Residue replacements in a minibinder against CcmA

The target is cell shape-determining protein CcmA from a Gammaproteobacteria bacterium.

Target sequence: MFDKFTDNTNGGAHTLVSRTTEVVGDIHFNGELIIEGRVIGKIYADDDSSAVIRVAEKGVVEGEISVPTAIINGLVQGDVRSGTHVELSAKAVVLGNVYYKTIEMVMGSELNGNLKHLGINQHEPNPSVEDKKFITDEEIAALATQTESSQKS

Starting binder: GPERLRITGPVIVQPLPDGRYRVILRDDDGRYYYSDAEPVDEDTIGPRLRLRDIDDPDNVIPLDVRVNFPLSELQ

The predicted pose of the binder on its target:
């Protein structure tokens, strides 16, 4: 039962902003950050591709979240930039754009903003503007035609 | 499943001739879904999107997710 594994493991830190706590300012963290209270500022994971933020049901973030994995079940007023995964849980409300590689939306969640896909390949994300042109005009037309021609003889 | 939707690609929003907007997305199984949304105001569409399977439009997925898109970003 030992050692070496303890020196930087476990995603390192577990950080909690408790329900009665308000943080005004930016947060840089590694490991897991749980927001039960309120953060007014930007939240960044420092070079930790396995970092996770969880915004609890009563949690509020007013500012940008830039964390590889975001699990949101509370209120976020700002953009969410997550290069690995985003989950919008049943109580989630996001007022801003969500930049994602994969996103899961649970029944009851709410997004007021755009869903912007970050691309899949190893180009460190094409300038995310390319999300708007990921599908060709011909593919879009095919989808629109398919749904419009739902059975017109 | 029916209580959540997992998306691994882009979400496409395109205008319709009747003033609505069609939101099209594909889940991780490759199935296409759409919802037609009305403008909420000059700058936003929503408030709720009820997703329909493009291949079977009568099959409404009971996933009630609300997405309001800024119209200024659709162009």

All structures and effects here are computed rather than measured, with each outcome drawn from a comparison of predicted interfaces.

1. The binder replacements Pro10Phe/Arg22Glu make the modelled interaction much weaker. In the starting binder, loop residue Pro10 rests against target His117 and Phe134, while Arg22 in strand 3 hydrogen-bonds to target Thr147. The variant cannot be placed reliably, so a loosened loop and an unwelcome charge reversal are only possible causes. The starting sequence remains the working design.

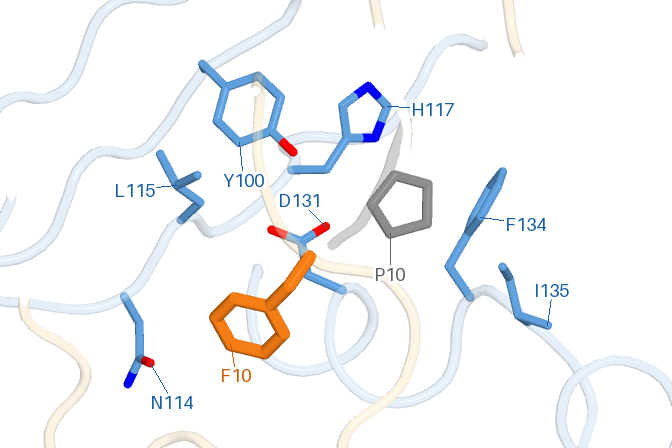
Pro10Phe overlaid on the earlier pose, with the old side chain gray, the new one orange and target residues, including His117 and Phe134, blue. Dashes in these pictures mark polar contacts in a single prediction; the text follows the consensus of the predictions, so the two can differ.

2. Ile7Phe/Ile54Phe underperforms in silico and is dropped. Binder Ile7, in strand 1, pairs its backbone with target Ile103 and lies against that residue, whereas binder loop residue Ile54 only grazes target Leu143. An aromatic ring may crowd the paired strands, but there is no dependable pose to confirm it.

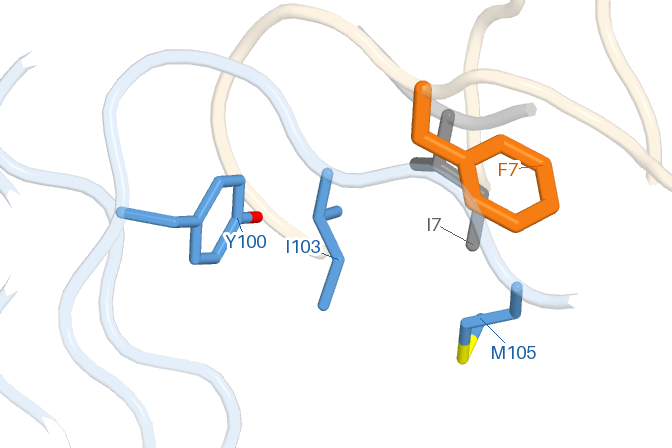
Ile7Phe beside target Tyr100, Ile103 and Met105.

3. The calculation strongly disfavors Leu5Tyr/Gly9Thr/Pro10Val. In the working design, Leu5 in strand 1 pairs with the backbone of target Met105, and the backbone of Gly9 hydrogen-bonds to target Tyr100. The binder's glycine and proline may set a loop shape that branched side chains cannot copy, although the variant's binding mode is uncertain.

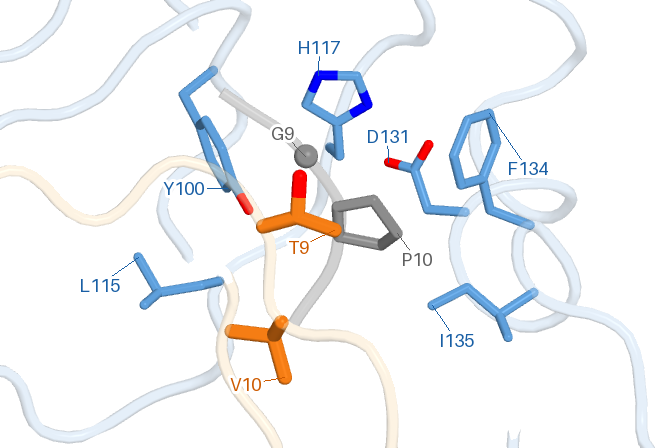
Pro10Val and Gly9Thr overlaid on the earlier pose, near target Tyr100, His117 and Phe134.

4. Glu3Arg/Leu63Phe/Arg66His leaves predicted binding about the same and is not kept. In the binder's loops, Arg3 retains the backbone bond to target Met107 and adds packing there, and Phe63 touches that methionine as leucine did. In strand 6, His66 keeps the backbone bond to target Leu111 but loses contact with target Ser109 and Glu110. Gains and losses may cancel.

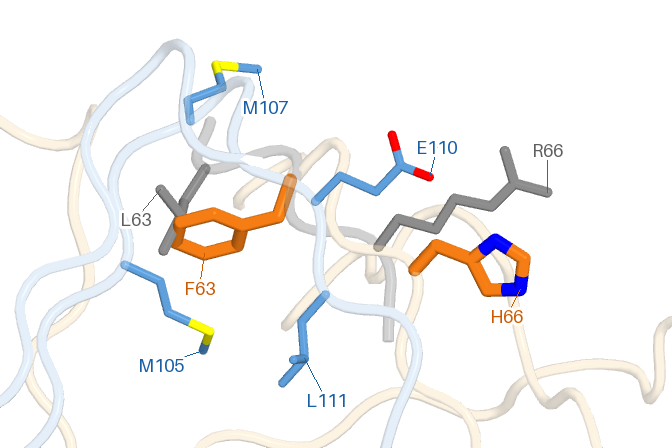
Arg66His and Leu63Phe near target Met105, Met107, Glu110 and Leu111, with the old binder overlaid on the new pose.

5. Arg66Met/Glu73Arg is predicted to impair binding. Methionine removes a positive charge beside target Glu110, and arginine reverses the charge of a binder loop residue that hydrogen-bonds to target Asn114. Either could matter, and the variant's placement is too uncertain to show what contacts survive.

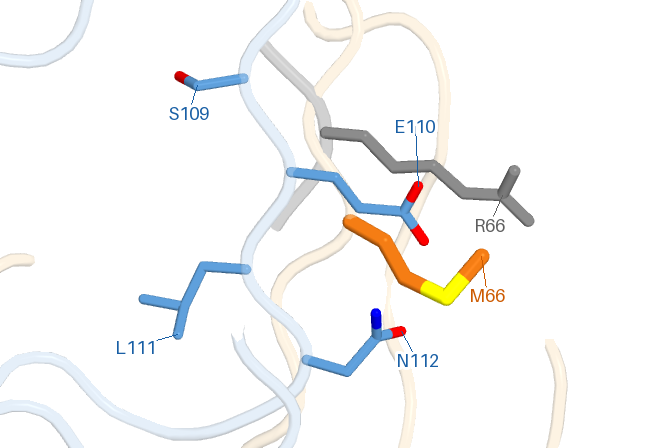
Arg66Met overlaid on the earlier pose, alongside target Ser109, Glu110, Leu111 and Asn112.

6. With Leu63Phe/Pro70Asn the modelled interaction gets stronger, and this becomes the working design. Binder Phe63 reaches target Met105 as well as Met107, and flexible methionines are good partners for an aromatic ring. Binder loop position 70 trades packing against target Gly113 and Asn114 for a backbone hydrogen bond to the latter, plausibly because asparagine has the backbone NH that proline lacks. Neither replacement is tested alone, and Phe63 also appears in the neutral round 4.

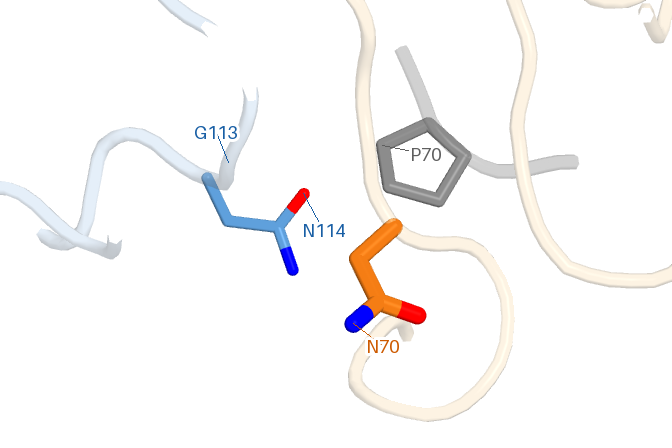
Pro70Asn next to target Gly113 and Asn114.

7. Glu3Asp/Val65Ala/Val67Ile performs about level with the working design in silico and is set aside. In binder strand 6, Ala65 gives up valine's close fit against target Met105, while Ile67 settles against target Met105 and Leu111, where valine made little contact. Binder Asp3 preserves the backbone bond to target Met107. Hydrophobic contact seems to move along the strand without a net gain.

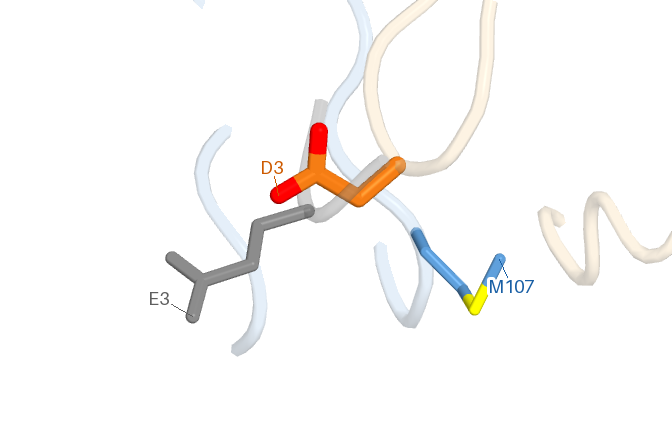
Glu3Asp beside target Met107.

8. Arg50Glu/Ile61Leu/Asp64Glu is favored by the calculation, and all three replacements are carried forward. Binder positions 50, in strand 5, and 61, in a loop, have no lasting contact with the target before or after. Loop position 64 actually loses its backbone bond to target Gly108. Elsewhere, binder Pro2 meets target Val106 and the backbone of binder Glu73 bonds to target Lys116, while binder Phe63 leaves target Met105. These mixed changes do not readily explain the gain.

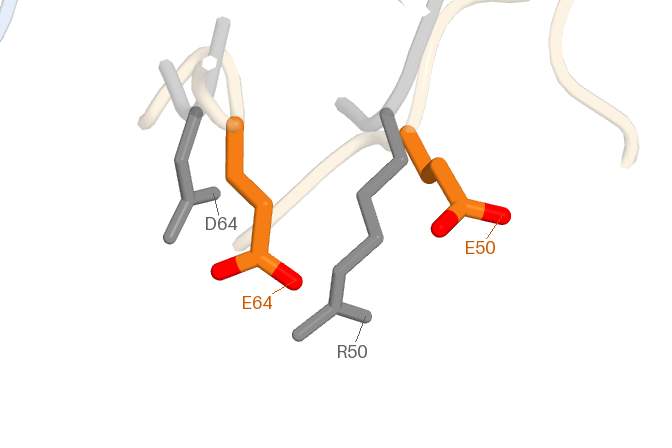
Asp64Glu and Arg50Glu, with the old binder overlaid on the new pose and no target residue near enough to draw.

9. Leu16Glu/Phe69Met weakens the modelled interaction. Binder loop residue Phe69 lies against target Asn114 and Leu115, which methionine only brushes, while position 16 in strand 2 has no steady contact either way. The binder shifts, and its Arg22 loses a salt bridge to target Asp137. The ring may help seat the binder, though the new charge could also contribute to the loss.

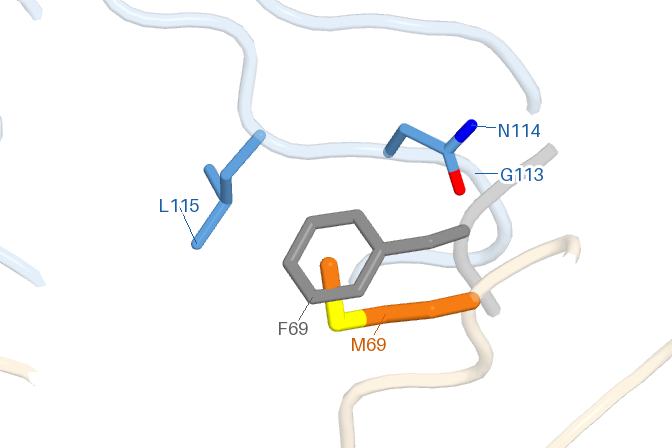
Phe69Met near target Gly113, Asn114 and Leu115.

10. Leu5Tyr/Arg66Ala is predicted to impair binding severely. In the working design, Arg66 forms a salt bridge with target Glu110 and hydrogen-bonds to the backbone of target Gly108, neither of which an alanine side chain can do. Tyrosine at binder position 5 also features in the large loss of round 3, so both replacements are suspect. No trustworthy pose emerges.

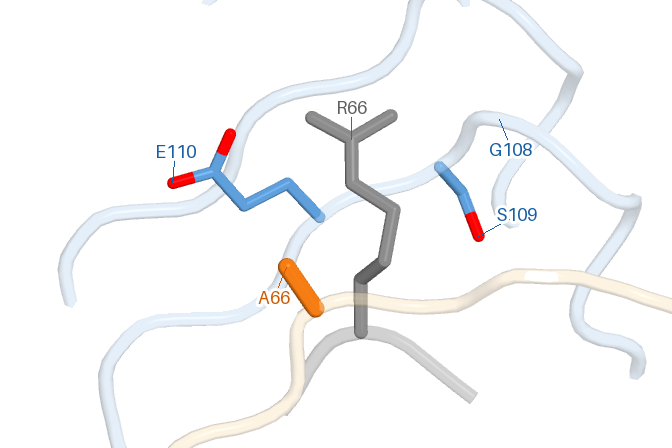
Arg66Ala overlaid on the earlier pose, by target Gly108, Ser109 and Glu110.

11. Asn68Asp/Asn70Ser underperforms by a wide margin in silico. Binder Ser70 keeps the backbone bond to target Asn114. Asp68, in strand 6, still pairs with target Gly113 but no longer with target Leu111. A negative charge near target Glu110 may disturb the strand pairing, although the visible change is modest for so large an effect.

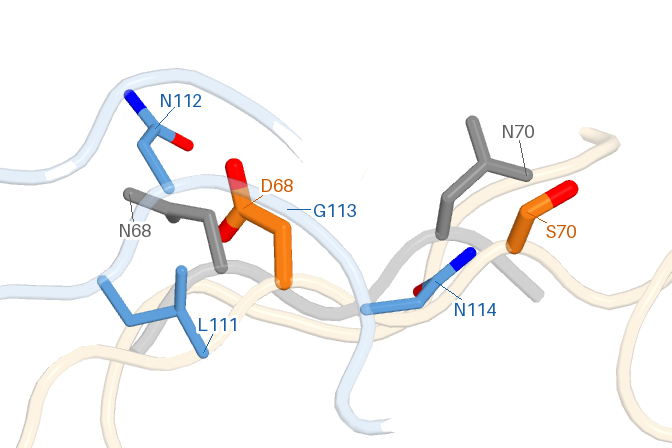
Asn68Asp and Asn70Ser along target Leu111, Asn112, Gly113 and Asn114.

12. Ile7Val/Asn68Tyr/Glu73Arg is heavily disfavored by the calculation. All three positions keep their contacts, and binder Tyr68 even adds packing against target Glu110, so local contacts offer no explanation. The binder does shift, separating its Gln14 from target Phe134 and its Arg22 from target Asp137 and Ile140. The cost may lie in these more distant losses.

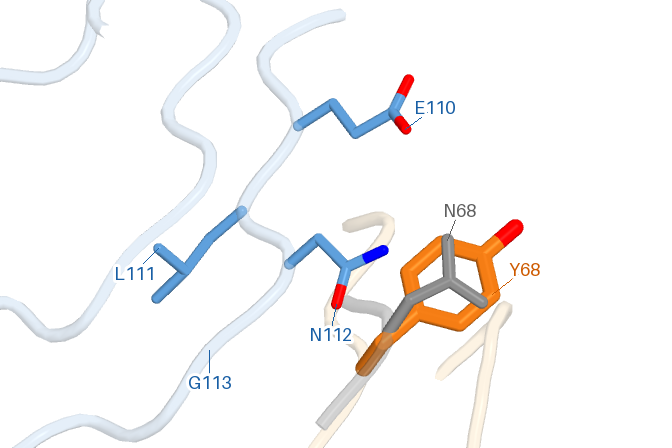
Asn68Tyr beside target Glu110, Leu111, Asn112 and Gly113.

13. Under Leu5Trp/Val67Asp/Glu73Ile the modelled interaction becomes far weaker. Binder Val67 normally sits against target Leu111, a hydrophobic setting where aspartate would probably be costly to bury. Tryptophan also adds bulk where the binder pairs with target Met105. Both explanations are tentative, since the variant finds no convincing position on the target.

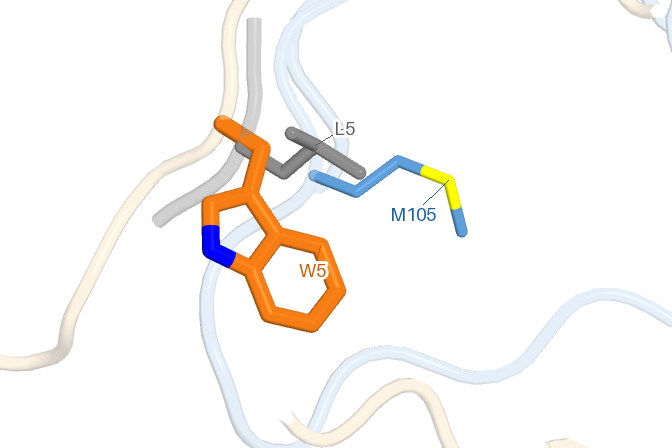
Leu5Trp overlaid on the earlier pose, next to target Met105.

14. Pro2Asp/Val67Ile is predicted to improve binding greatly and becomes the working design. With its extra carbon, binder Ile67 reaches target Met105 while keeping contact with target Leu111. Binder loop residue Asp2 largely gives up proline's contact with target Val106. Fuller hydrophobic packing is a plausible cause, with binder Val65 retained here unlike in round 7, but Asp2 may share the credit.

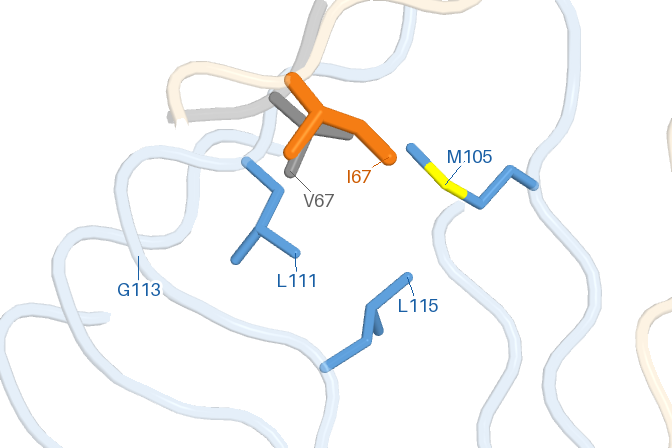
Val67Ile among target Met105, Leu111, Gly113 and Leu115.

15. Glu3Asp/Val65Ala underperforms the working design in silico. Binder Asp3 makes the same contacts with target Met107 as glutamate, but Ala65 falls short of target Met105. Binder Phe63 picks up packing against target Met105 and Val106, apparently without making up the difference.

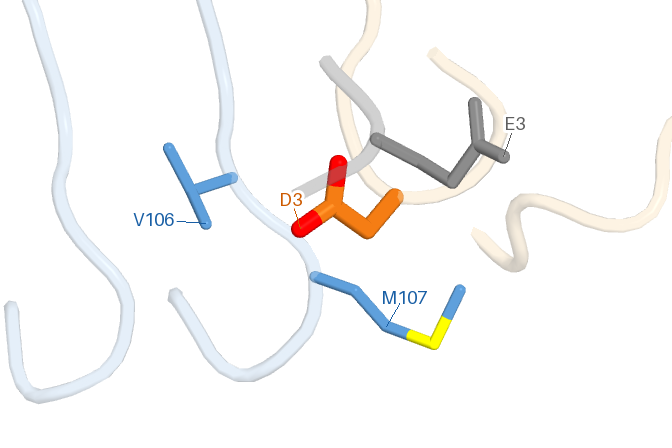
Glu3Asp near target Val106 and Met107.

16. The calculation disfavors Val65Ala/Ser72Asp, so the working design stands. Binder loop position 72 has no persistent target contact with either side chain, while Ala65 again loses target Met105. The same loss with a different companion replacement points to Val65Ala as the likely cause.

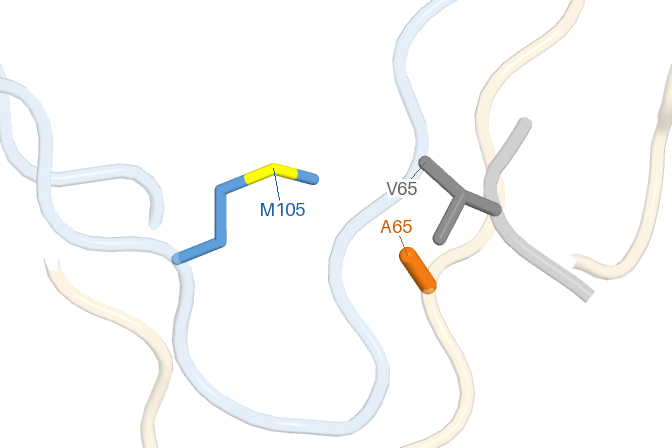
Val65Ala beside target Met105.

The best design overall comes from round 14 and carries Pro2Asp/Arg50Glu/Ile61Leu/Leu63Phe/Asp64Glu/Val67Ile/Pro70Asn. It far outperforms the starting binder in silico, and its interface is predicted with confidence.

Final binder: GDERLRITGPVIVQPLPDGRYRVILRDDDGRYYYSDAEPVDEDTIGPRLELRDIDDPDNVLPFEVRINFNLSELQ

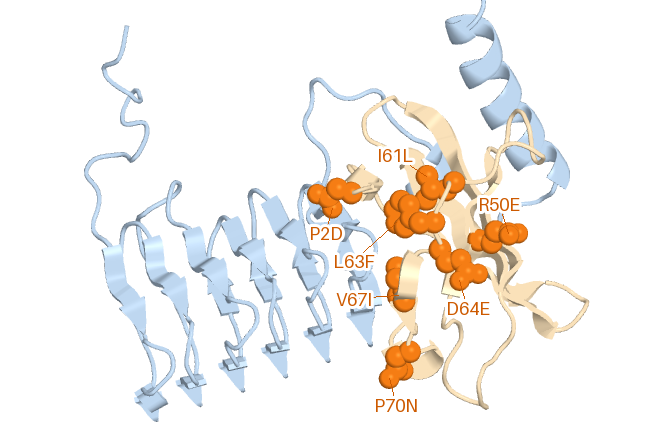
The final complex, with the target pale blue, the binder pale orange and side chains that differ from the start as orange spheres.

The predictions favor a binder that pairs backbones with two target strands. Binder Leu5 and Ile7 pair with target Met105 and Ile103, while binder Arg66 and Asn68 pair with target Leu111 and Gly113. Alongside this pairing they favor hydrophobic cover: binder Phe63 on target Met107, Val65 on target Met105, and Ile67 across target Met105 and Leu111. The preferred polar arrangement on the binder is a positive Arg66 facing target Glu110, a neutral Asn68 at target Asn112, and a backbone at position 70 able to bond to target Asn114.

The predictions also favor keeping the binder's Gly9, Pro10 and Phe69. They argue against aromatics at binder positions 5, 7 and 68, aspartate at 67 or 68, and alanine at 65. Because every round combines replacements, each of these preferences is an inference from grouped changes.